The starting design was a nanobody (VHH) of 120 residues, directed at a putative addiction module antidote protein from Bdellovibrionales, possibly one domain of it. It had no reliably modelled position on that target. All structures and binding effects described here, however plausible, were computed rather than measured.

Target sequence: MAKGAEFKKYLSNKLLDPKFAAEYIVSAIEENDSDFLNQALGDVVKAHGIADLAEETGIARQAIYAMTSKKGNPTLQNINKILNAIGLEITIKAKKSAS

Starting nanobody: DVQLVESGGGLVQPGGSLRLSCAASGDLRGVISMGWYRQAPGKQRELVATITSGGSITYADSVKGRFTISRDNAKNTVYLQMNSLRPEDTAVYYCNAIIRRSGGEPFGYWGQGTLVTVSS

Computed backbone of the complex, before any changes:
């Protein structure tokens, strides 16, 4: 059985599944930590191919790298473009309060 | 650390049913998905079914309509109900969990496996 390279390949294949990718990103949002969210987005864009995403979205490759870095500050517009390119969309729901 | 323990494997006739269980214990914070893979002799391990923490389910085409994955969060247990079993379903079934902790790299855990044999 391969070492960490086998898991990285396994994870990359899972991230191509929109259902898994959505939950992967959502779990980072629930941590309420923008560095964690940026890293999760980065994992997803790397799995799909940054060059292909740059061509499809019109966002420069270097900008994709920067905004998905730990201290990146992506715009909502760029997040939406990337998510749409990988088969995801942003929706907004009213919070379900406990009371 | 996370431990995954499978159970419920055995010998069953074609057309029969089995229910596999995967009990998870340890530090379960950050689980993204749990699921089942299988490996037949001489073959690569393949996806059977997964369920995300949000409840989204994915099945391999070969098992759609026959297998059902479910989860009991109170018991930290994932189940695989296998109906209409065929000889080609014979394999060792492995439970898998993918976890990402805050600030860390994601990683996966595997159980020891449980053998399912479908034979007359």
């Amino acid at each position: 059985m391969a070492k960490g390279a086998e898991f990285k390949k396994y994870l990359s294949n899972k991230l191509l599944d929109p259902k898994f990718a959505a939950e992967y990103i959502v779990s980072a949002i629930e941590e309420n930590d923008s560095d964690f969210l940026n890293q999760a987005l980065g994992d997803v864009v790397k799995a799909h191919g940054i060059a292909d995403l740059a061509e499809e979205t019109g966002i420069a490759r270097q900008a994709i790298y920067a905004m998905t870095s730990k201290k990146g500050n992506p715009t909502l517009q760029n997040i939406n473009k990337i998510l749409n390119a990988i088969g995801l969309e942003i929706t907004i729901k009213a919070k379900k309060s406990a009371s | 650390d996370v431990q995954l323990v499978e159970s419920g494997g055995g010998l069953v006739q074609p057309g029969g049913s089995l229910r596999l269980s995967c009990a998870a214990s340890g530090d379960l914070r950050g689980v993204i998905s749990m699921g089942w893979y299988r490996q037949a002799p001489g073959k690569q391990r393949e996806l059977v079914a997964t369920i995300t923490s949000g409840g989204s389910i994915t099945y391999a085409d070969s098992v759609k309509g026959r297998f059902t994955i479910s989860r009991d969060n109170a018991k930290n247990t994932v189940y695989l109900q296998m109906n209409s079993l065929r000889p080609e379903d014979t394999a060792v079934y492995y439970c898998n969990a993918i976890i990402r902790r805050s600030g860390g790299e994601p990683f996966g855990y595997w159980g020891q496996g449980t053998l399912v044999t479908v034979s007359s």

Numbering runs sequentially along each chain, not by an antibody scheme. Mutations are always in the binder, and each mutant was built on and compared with the incumbent, the best design so far.

## Positions 96 and 108

Asn96 to Phe and Gly108 to Phe put aromatic rings at two CDR3 positions with no established contacts. The prediction was a worse binder. Its placement remained uncertain, leaving no contacts to explain the decline.

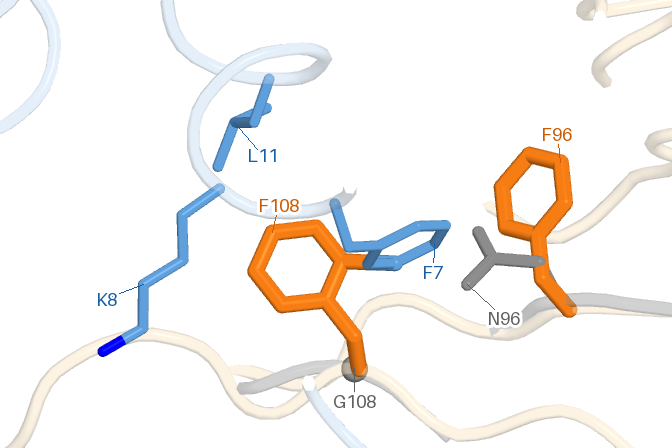
Asn96 to Phe and Gly108 to Phe near target Phe7, Lys8 and Leu11, with the old binder overlaid on the new pose (old side chains gray, new orange, target blue). Here and below, any dashes link polar atoms that lie close in one sampled model; the text goes by what most predictions agree on, which may be fewer bonds.

## Positions 32 and 53

Ile32 to His in CDR1 and Ser53 to Arg in CDR2 also replaced residues without known partners. Binding-wise, this mutant was predicted to be impaired. It found no settled pose, and neither mutation could be singled out.

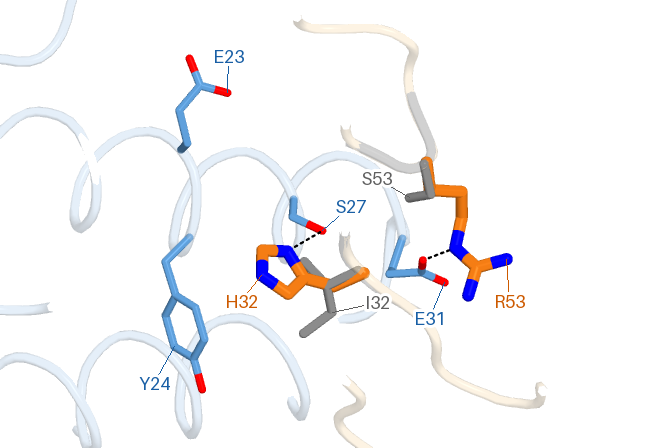
Ile32 to His and Ser53 to Arg near target Glu23, Tyr24, Ser27 and Glu31, with the old binder overlaid.

## Position 100

Arg100 to Lys kept the positive charge at a CDR3 position whose contacts were undefined. The computed verdict was destabilizing for binding. No reliable pose emerged, but charge alone appeared insufficient; lysine lacks arginine's flat, multiply hydrogen-bonding tip.

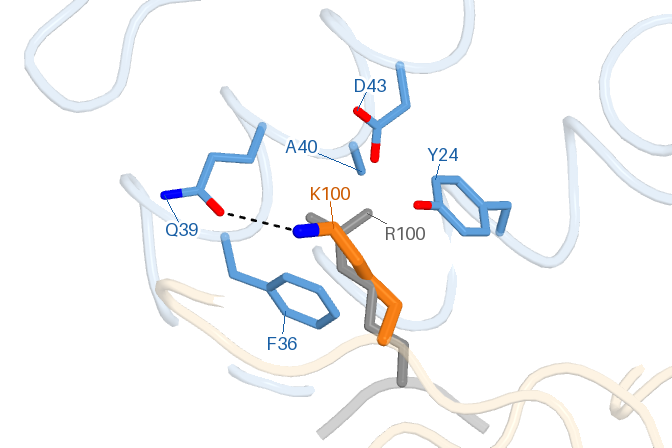
Arg100 to Lys near target Tyr24, Phe36, Gln39 and Asp43.

## Position 54

Gly54 to Ser added a small polar side chain to CDR2, where the glycine had no assignable contact. Binding was expected to stay about level. The pose was still unresolved, and the starting design remained the incumbent.

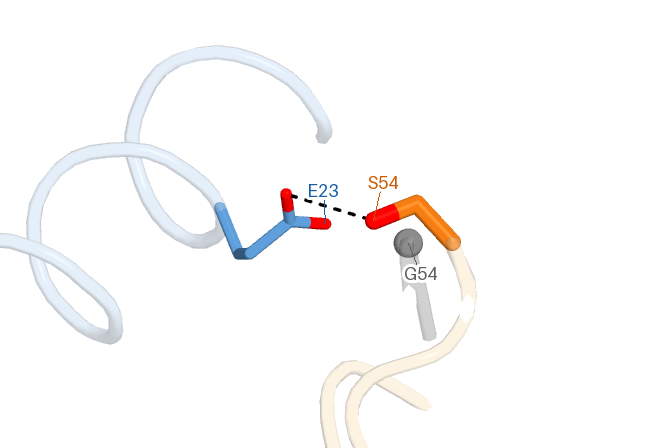
Gly54 to Ser beside target Glu23.

## Positions 53 and 102

Ser53 to Glu in CDR2 and Ser102 to Ile in CDR3 replaced two serines with no defined partners. The pair gave a worse predicted binder. Without a dependable pose, the cause was unclear.

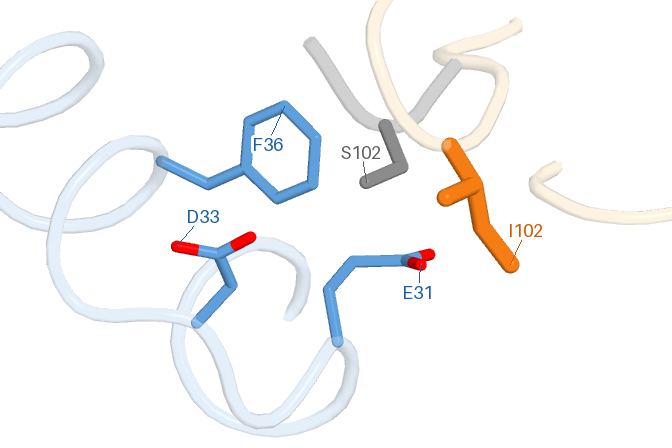
Ser102 to Ile near target Glu31, Asp33 and Phe36.

## Position 103

Gly103 to Ser changed the first of two adjacent CDR3 glycines, which had no established contact. Predicted binding was greatly improved, and this mutant became the incumbent. The nanobody now had a well-defined pose, yet Ser103 only grazed target Phe36. That hardly explained the gain; replacing a flexible glycine may have steadied the loop.

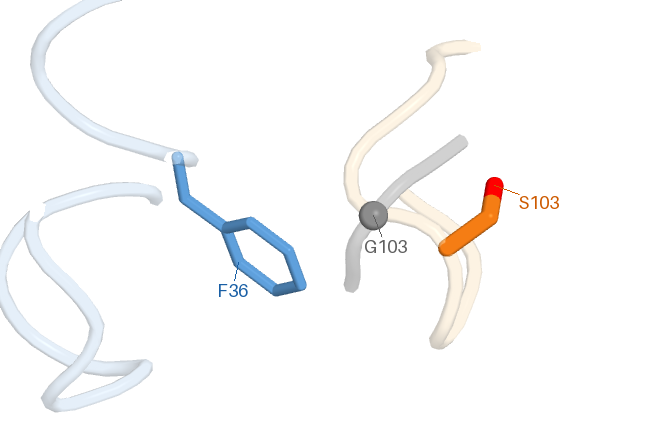
Gly103 to Ser beside target Phe36.

## Positions 54 and 100

Gly54 to Tyr came with Arg100 to Ser. The glycine's backbone had hydrogen-bonded to target Glu23, while the arginine lay against target Tyr24 and Ala28 and hydrogen-bonded to Ser27 and the Tyr24 backbone. The modelled verdict was strongly destabilizing for binding. The defined pose vanished, perhaps because serine could not match arginine's reach or tyrosine crowded CDR2.

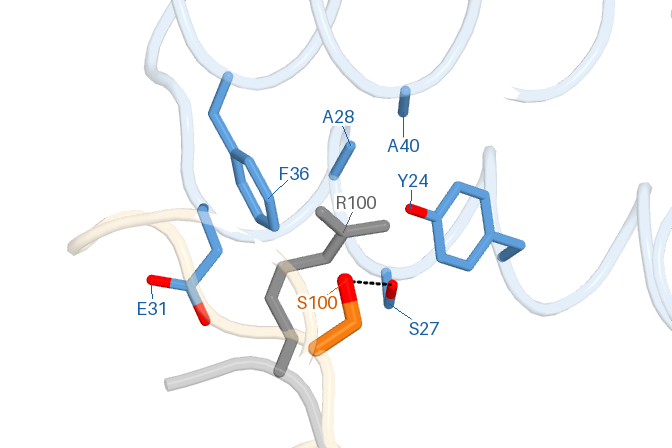
Arg100 to Ser near target Tyr24, Ser27 and Ala28.

## Positions 102 and 106

Ser102 to Gln and Pro106 to Leu both altered CDR3. The serine had brushed target Phe36, and the proline had rested on target Phe7 and Tyr24. Binding was expected to fall far below the incumbent's. The mutant could not be placed reliably. Losing a ring that both stiffened the loop and met aromatic residues was a plausible cause, though it was not tested alone.

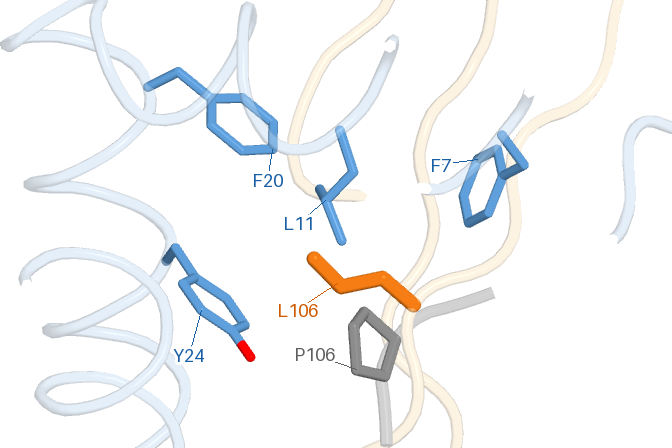
Pro106 to Leu near target Phe7, Leu11, Phe20 and Tyr24.

## Position 32

Ile32 to Leu reshaped a side chain that had packed against target Phe20, Glu23 and Tyr24. The prediction was a worse binder. Leucine kept both aromatic contacts but lost Glu23. Elsewhere, binder Pro106 reached target Leu11, while binder Tyr37 lost its hydrogen bond to target Lys14. Since the two side chains are the same size, isoleucine's branching probably fitted this surface better.

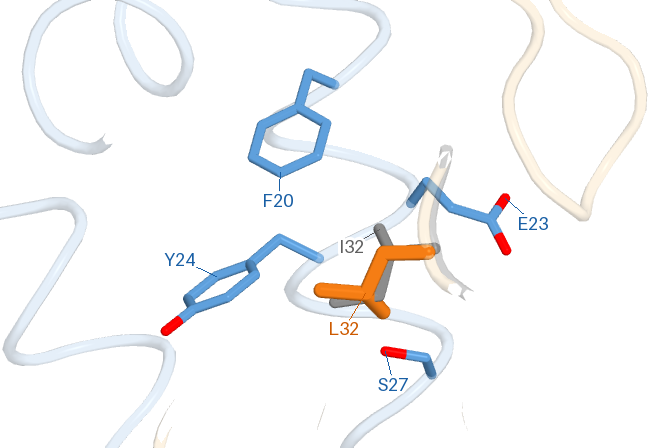
Ile32 to Leu against target Phe20, Glu23 and Tyr24.

## Positions 100 and 103

Arg100 to Gly removed the side chain spanning target Tyr24, Ser27 and Ala28, and Ser103 to Pro replaced the residue skimming target Phe36. Modelled binding was severely impaired. No firm pose survived, which could reflect the missing arginine contacts, a loop distorted by proline, or both.

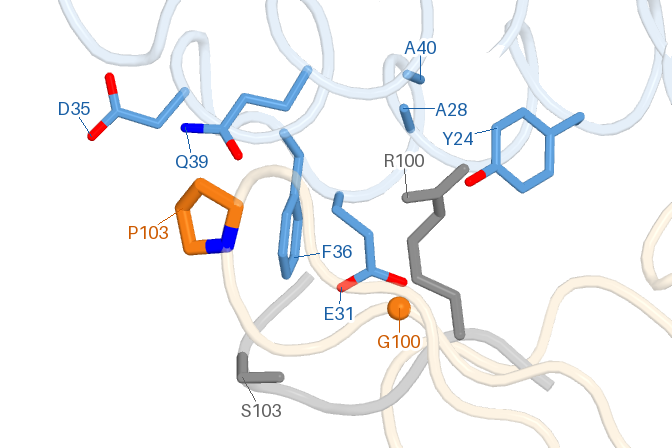
Arg100 to Gly and Ser103 to Pro near target Tyr24, Ala28 and Phe36.

## Positions 58 and 96

Thr58 to Ile in CDR2 accompanied Asn96 to Gly. The threonine had hydrogen-bonded to target Asp17, and the asparagine had both packed against and hydrogen-bonded to target Tyr10. The computed verdict was heavily destabilizing for binding. The pose became uncertain, possibly because neither new residue could make a side-chain hydrogen bond.

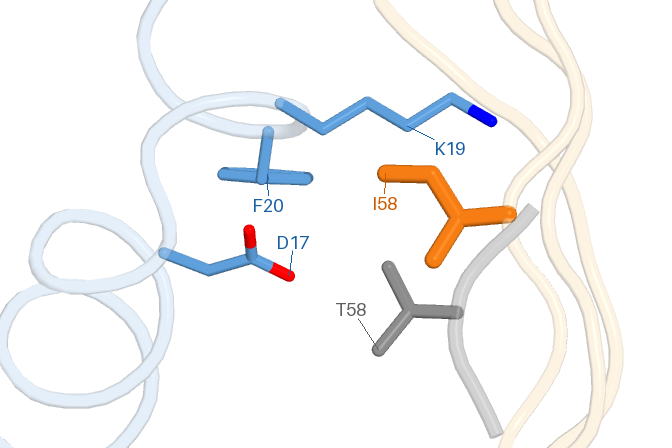
Thr58 to Ile near target Asp17, Lys19 and Phe20.

## Positions 33 and 96

Ser33 to Asn changed a CDR1 residue lying against target Phe20, while Asn96 to Gly again removed a partner of target Tyr10. Binding was expected to decrease sharply. The pose was lost once more. The shared mutation cast suspicion on Gly96, although its companions could also have done harm.

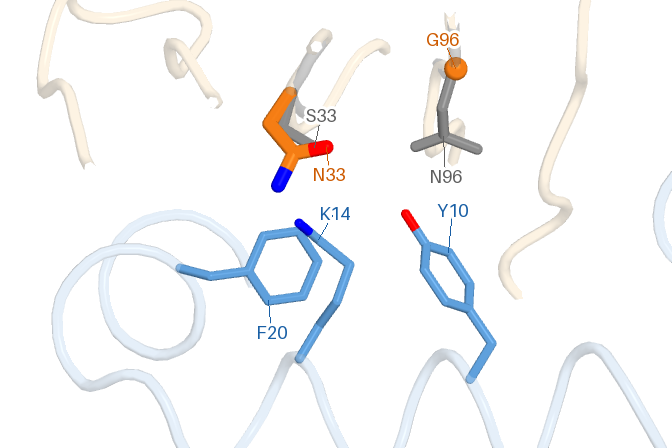
Ser33 to Asn and Asn96 to Gly near target Tyr10, Lys14 and Phe20, with the mutant overlaid on the earlier pose.

## Positions 103 and 108

Ser103 to Gln and Gly108 to Ala enlarged two lightly engaged residues, the serine near target Phe36 and the glycine near target Ala2 and Phe7. Together they gave a worse predicted binder. Gln103 held no consistent contact, whereas Ala108 packed against target Phe7 and Tyr10. Binder Arg100 gained target Phe36, and binder Tyr109 lost target Met1. Glutamine may have suited the loop less well than serine, though the two effects were not separated.

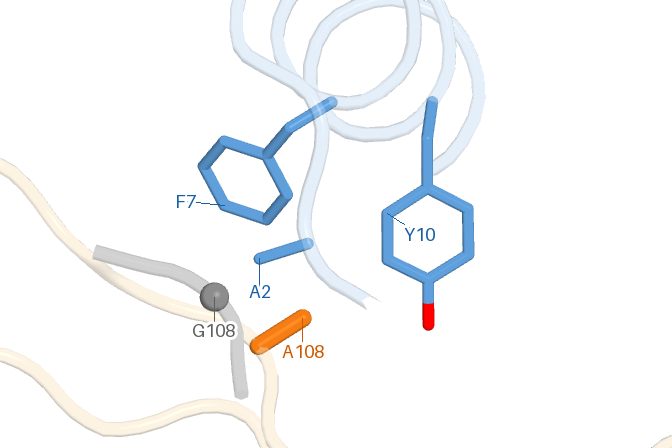
Gly108 to Ala near target Ala2, Phe7 and Tyr10.

## Positions 53 and 98

Ser53 to Lys was paired with Ile98 to Asp in CDR3. The serine had hydrogen-bonded to target Glu23, and the isoleucine had sat against target Tyr10, Lys14 and Phe20. Binding-wise, the mutant was predicted to be improved, and it became the incumbent.

Lys53 lay along Glu23 and formed a salt bridge with target Glu30. Asp98 kept both aromatic contacts, hydrogen-bonded to Tyr10 and formed a salt bridge with Lys14. Binder Ser33 also hydrogen-bonded to Lys14, binder Arg100 packed on target Ser27, and binder Tyr109 left target Met1. Matching the target's local charges probably helped, though neither mutation could be credited alone.

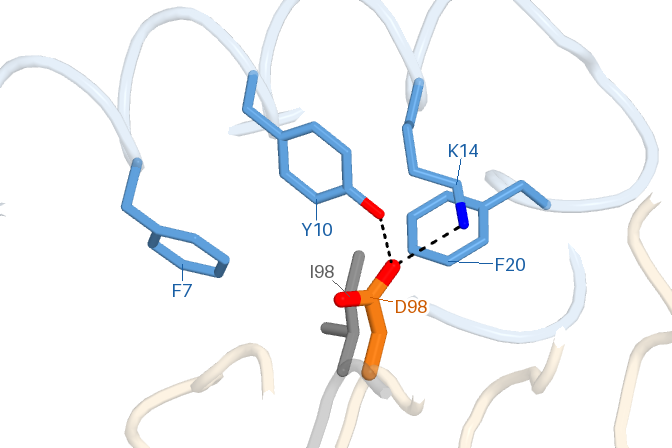
Ile98 to Asp among target Phe7, Tyr10, Lys14 and Phe20.

## Positions 52 and 98

Thr52 to Ile changed a CDR2 residue resting on target Glu23, and Asp98 to Arg reversed the charge paired with target Lys14. The predicted verdict was strongly destabilizing for binding. No trustworthy pose remained. Arginine would probably repel Lys14, and isoleucine offered Glu23 no polar partner.

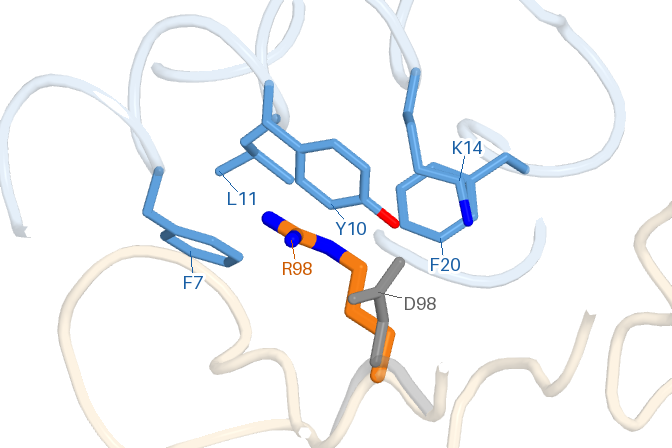
Asp98 to Arg near target Tyr10, Lys14 and Phe20, with the mutant overlaid on the earlier pose.

## Positions 54 and 108

Gly54 to Ser and Gly108 to Ala were now combined. Gly54 had bonded to target Glu23 through its backbone, and Gly108 had made only glancing contact with target Phe7. Binding was expected to increase, and both mutations were carried forward. Ser54 added a side-chain hydrogen bond to Glu23, and Ala108 packed against Phe7 and target Tyr10, although binder Ser33 lost its bond to target Lys14. Either the hydroxyl or the methyl group could have supplied the gain.

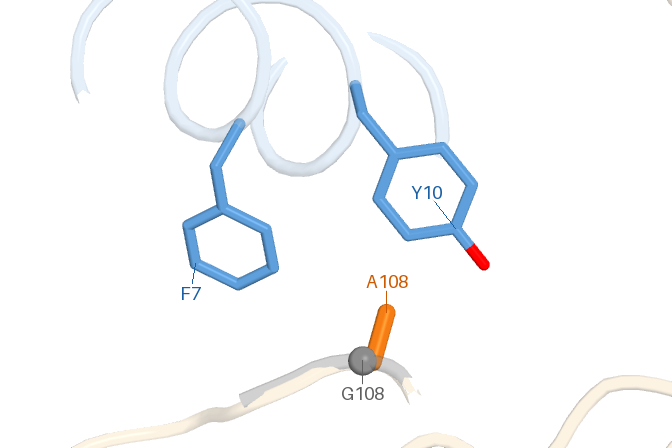
Gly108 to Ala against target Phe7 and Tyr10.

## Position 54 revisited

Ser54 to Gly removed the hydroxyl bonded to target Glu23. The prediction was essentially no change in binding, so the incumbent stayed. The backbone bond persisted, while binder Ala108 lost contact with target Phe7. The hydroxyl therefore seemed dispensable, pointing to Ala108 as the main source of the preceding gain, and to Gln103 as the likelier liability when those two were paired.

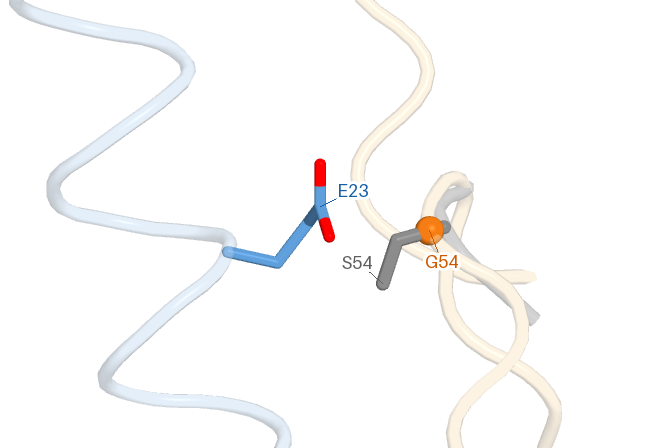
Ser54 to Gly beside target Glu23.

## Positions 102 and 104

Ser102 to Asn and Gly104 to Glu altered two CDR3 residues that skimmed target Phe36, with the serine also brushing target Glu31. Predicted binding was impaired. Both contacts stayed marginal, but binder Arg100 shifted. It gave up target Ser27 and the Tyr24 backbone for a hydrogen bond to the Tyr24 side chain, packing on Phe36 and a salt bridge with Asp43. That exchange may have been unfavorable, as may adding a negative charge near Glu31.

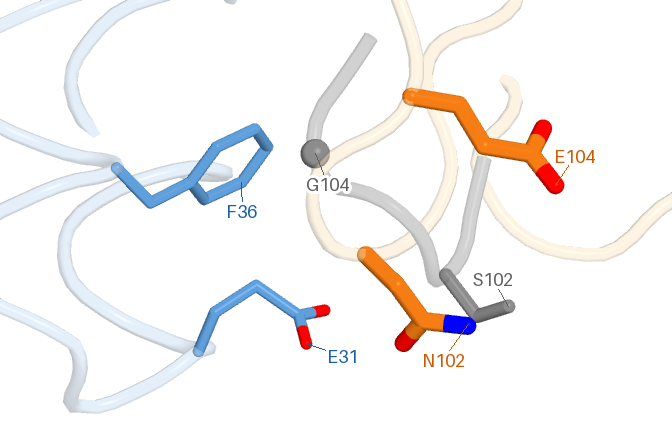
Ser102 to Asn and Gly104 to Glu near target Glu31 and Phe36.

## The resulting design

The best design carried Ser53 to Lys, Gly54 to Ser, Ile98 to Asp, Gly103 to Ser and Gly108 to Ala. It was predicted to bind far better than the start, through a well-defined interface on a mostly helical surface.

Final nanobody: DVQLVESGGGLVQPGGSLRLSCAASGDLRGVISMGWYRQAPGKQRELVATITKSGSITYADSVKGRFTISRDNAKNTVYLQMNSLRPEDTAVYYCNADIRRSSGEPFAYWGQGTLVTVSS

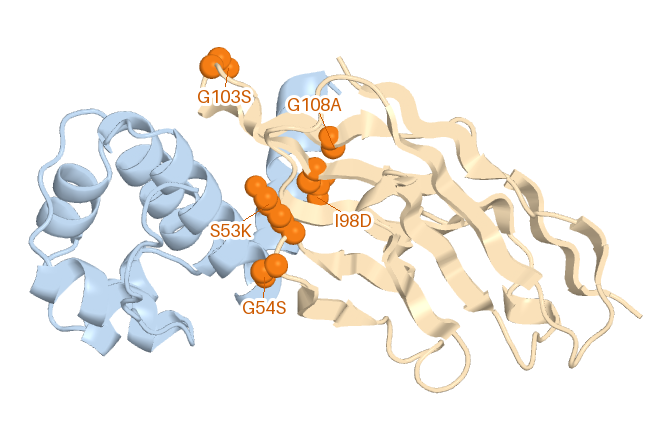
The whole final complex, with the target pale blue, the binder pale orange and the side chains changed from the start as orange spheres.

## What the predictions favored

The target's aromatic residues Phe7, Tyr10, Phe20 and Tyr24 were best covered by compact binder side chains: Ile32, Ser33, Pro106 and Ala108, supported by framework Trp110. Polar partners surrounded them. Binder Tyr37, Asn96 and Asp98 hydrogen-bonded to target Tyr10, with Tyr37 and Asp98 also engaging Lys14. In CDR2, Thr52 and the backbone at 54 met target Glu23, Lys53 reached Glu30, Thr58 met Asp17, and Ser56 and the Ile57 backbone met Lys19. Binder Arg100 spanned target Tyr24, Ser27 and Ala28.

The predictions favored keeping arginine at 100, isoleucine at 32 and serine at 103, with glycine or serine at 54, and with an acid at 98 alongside lysine at 53. They argued against replacing Arg100 or swapping Ile32 even for leucine. On the weaker evidence of paired mutations, they also disfavored positive charge at 98, removing the polar groups at 52, 58 or 96, replacing Pro106, and putting larger side chains at 102 to 104.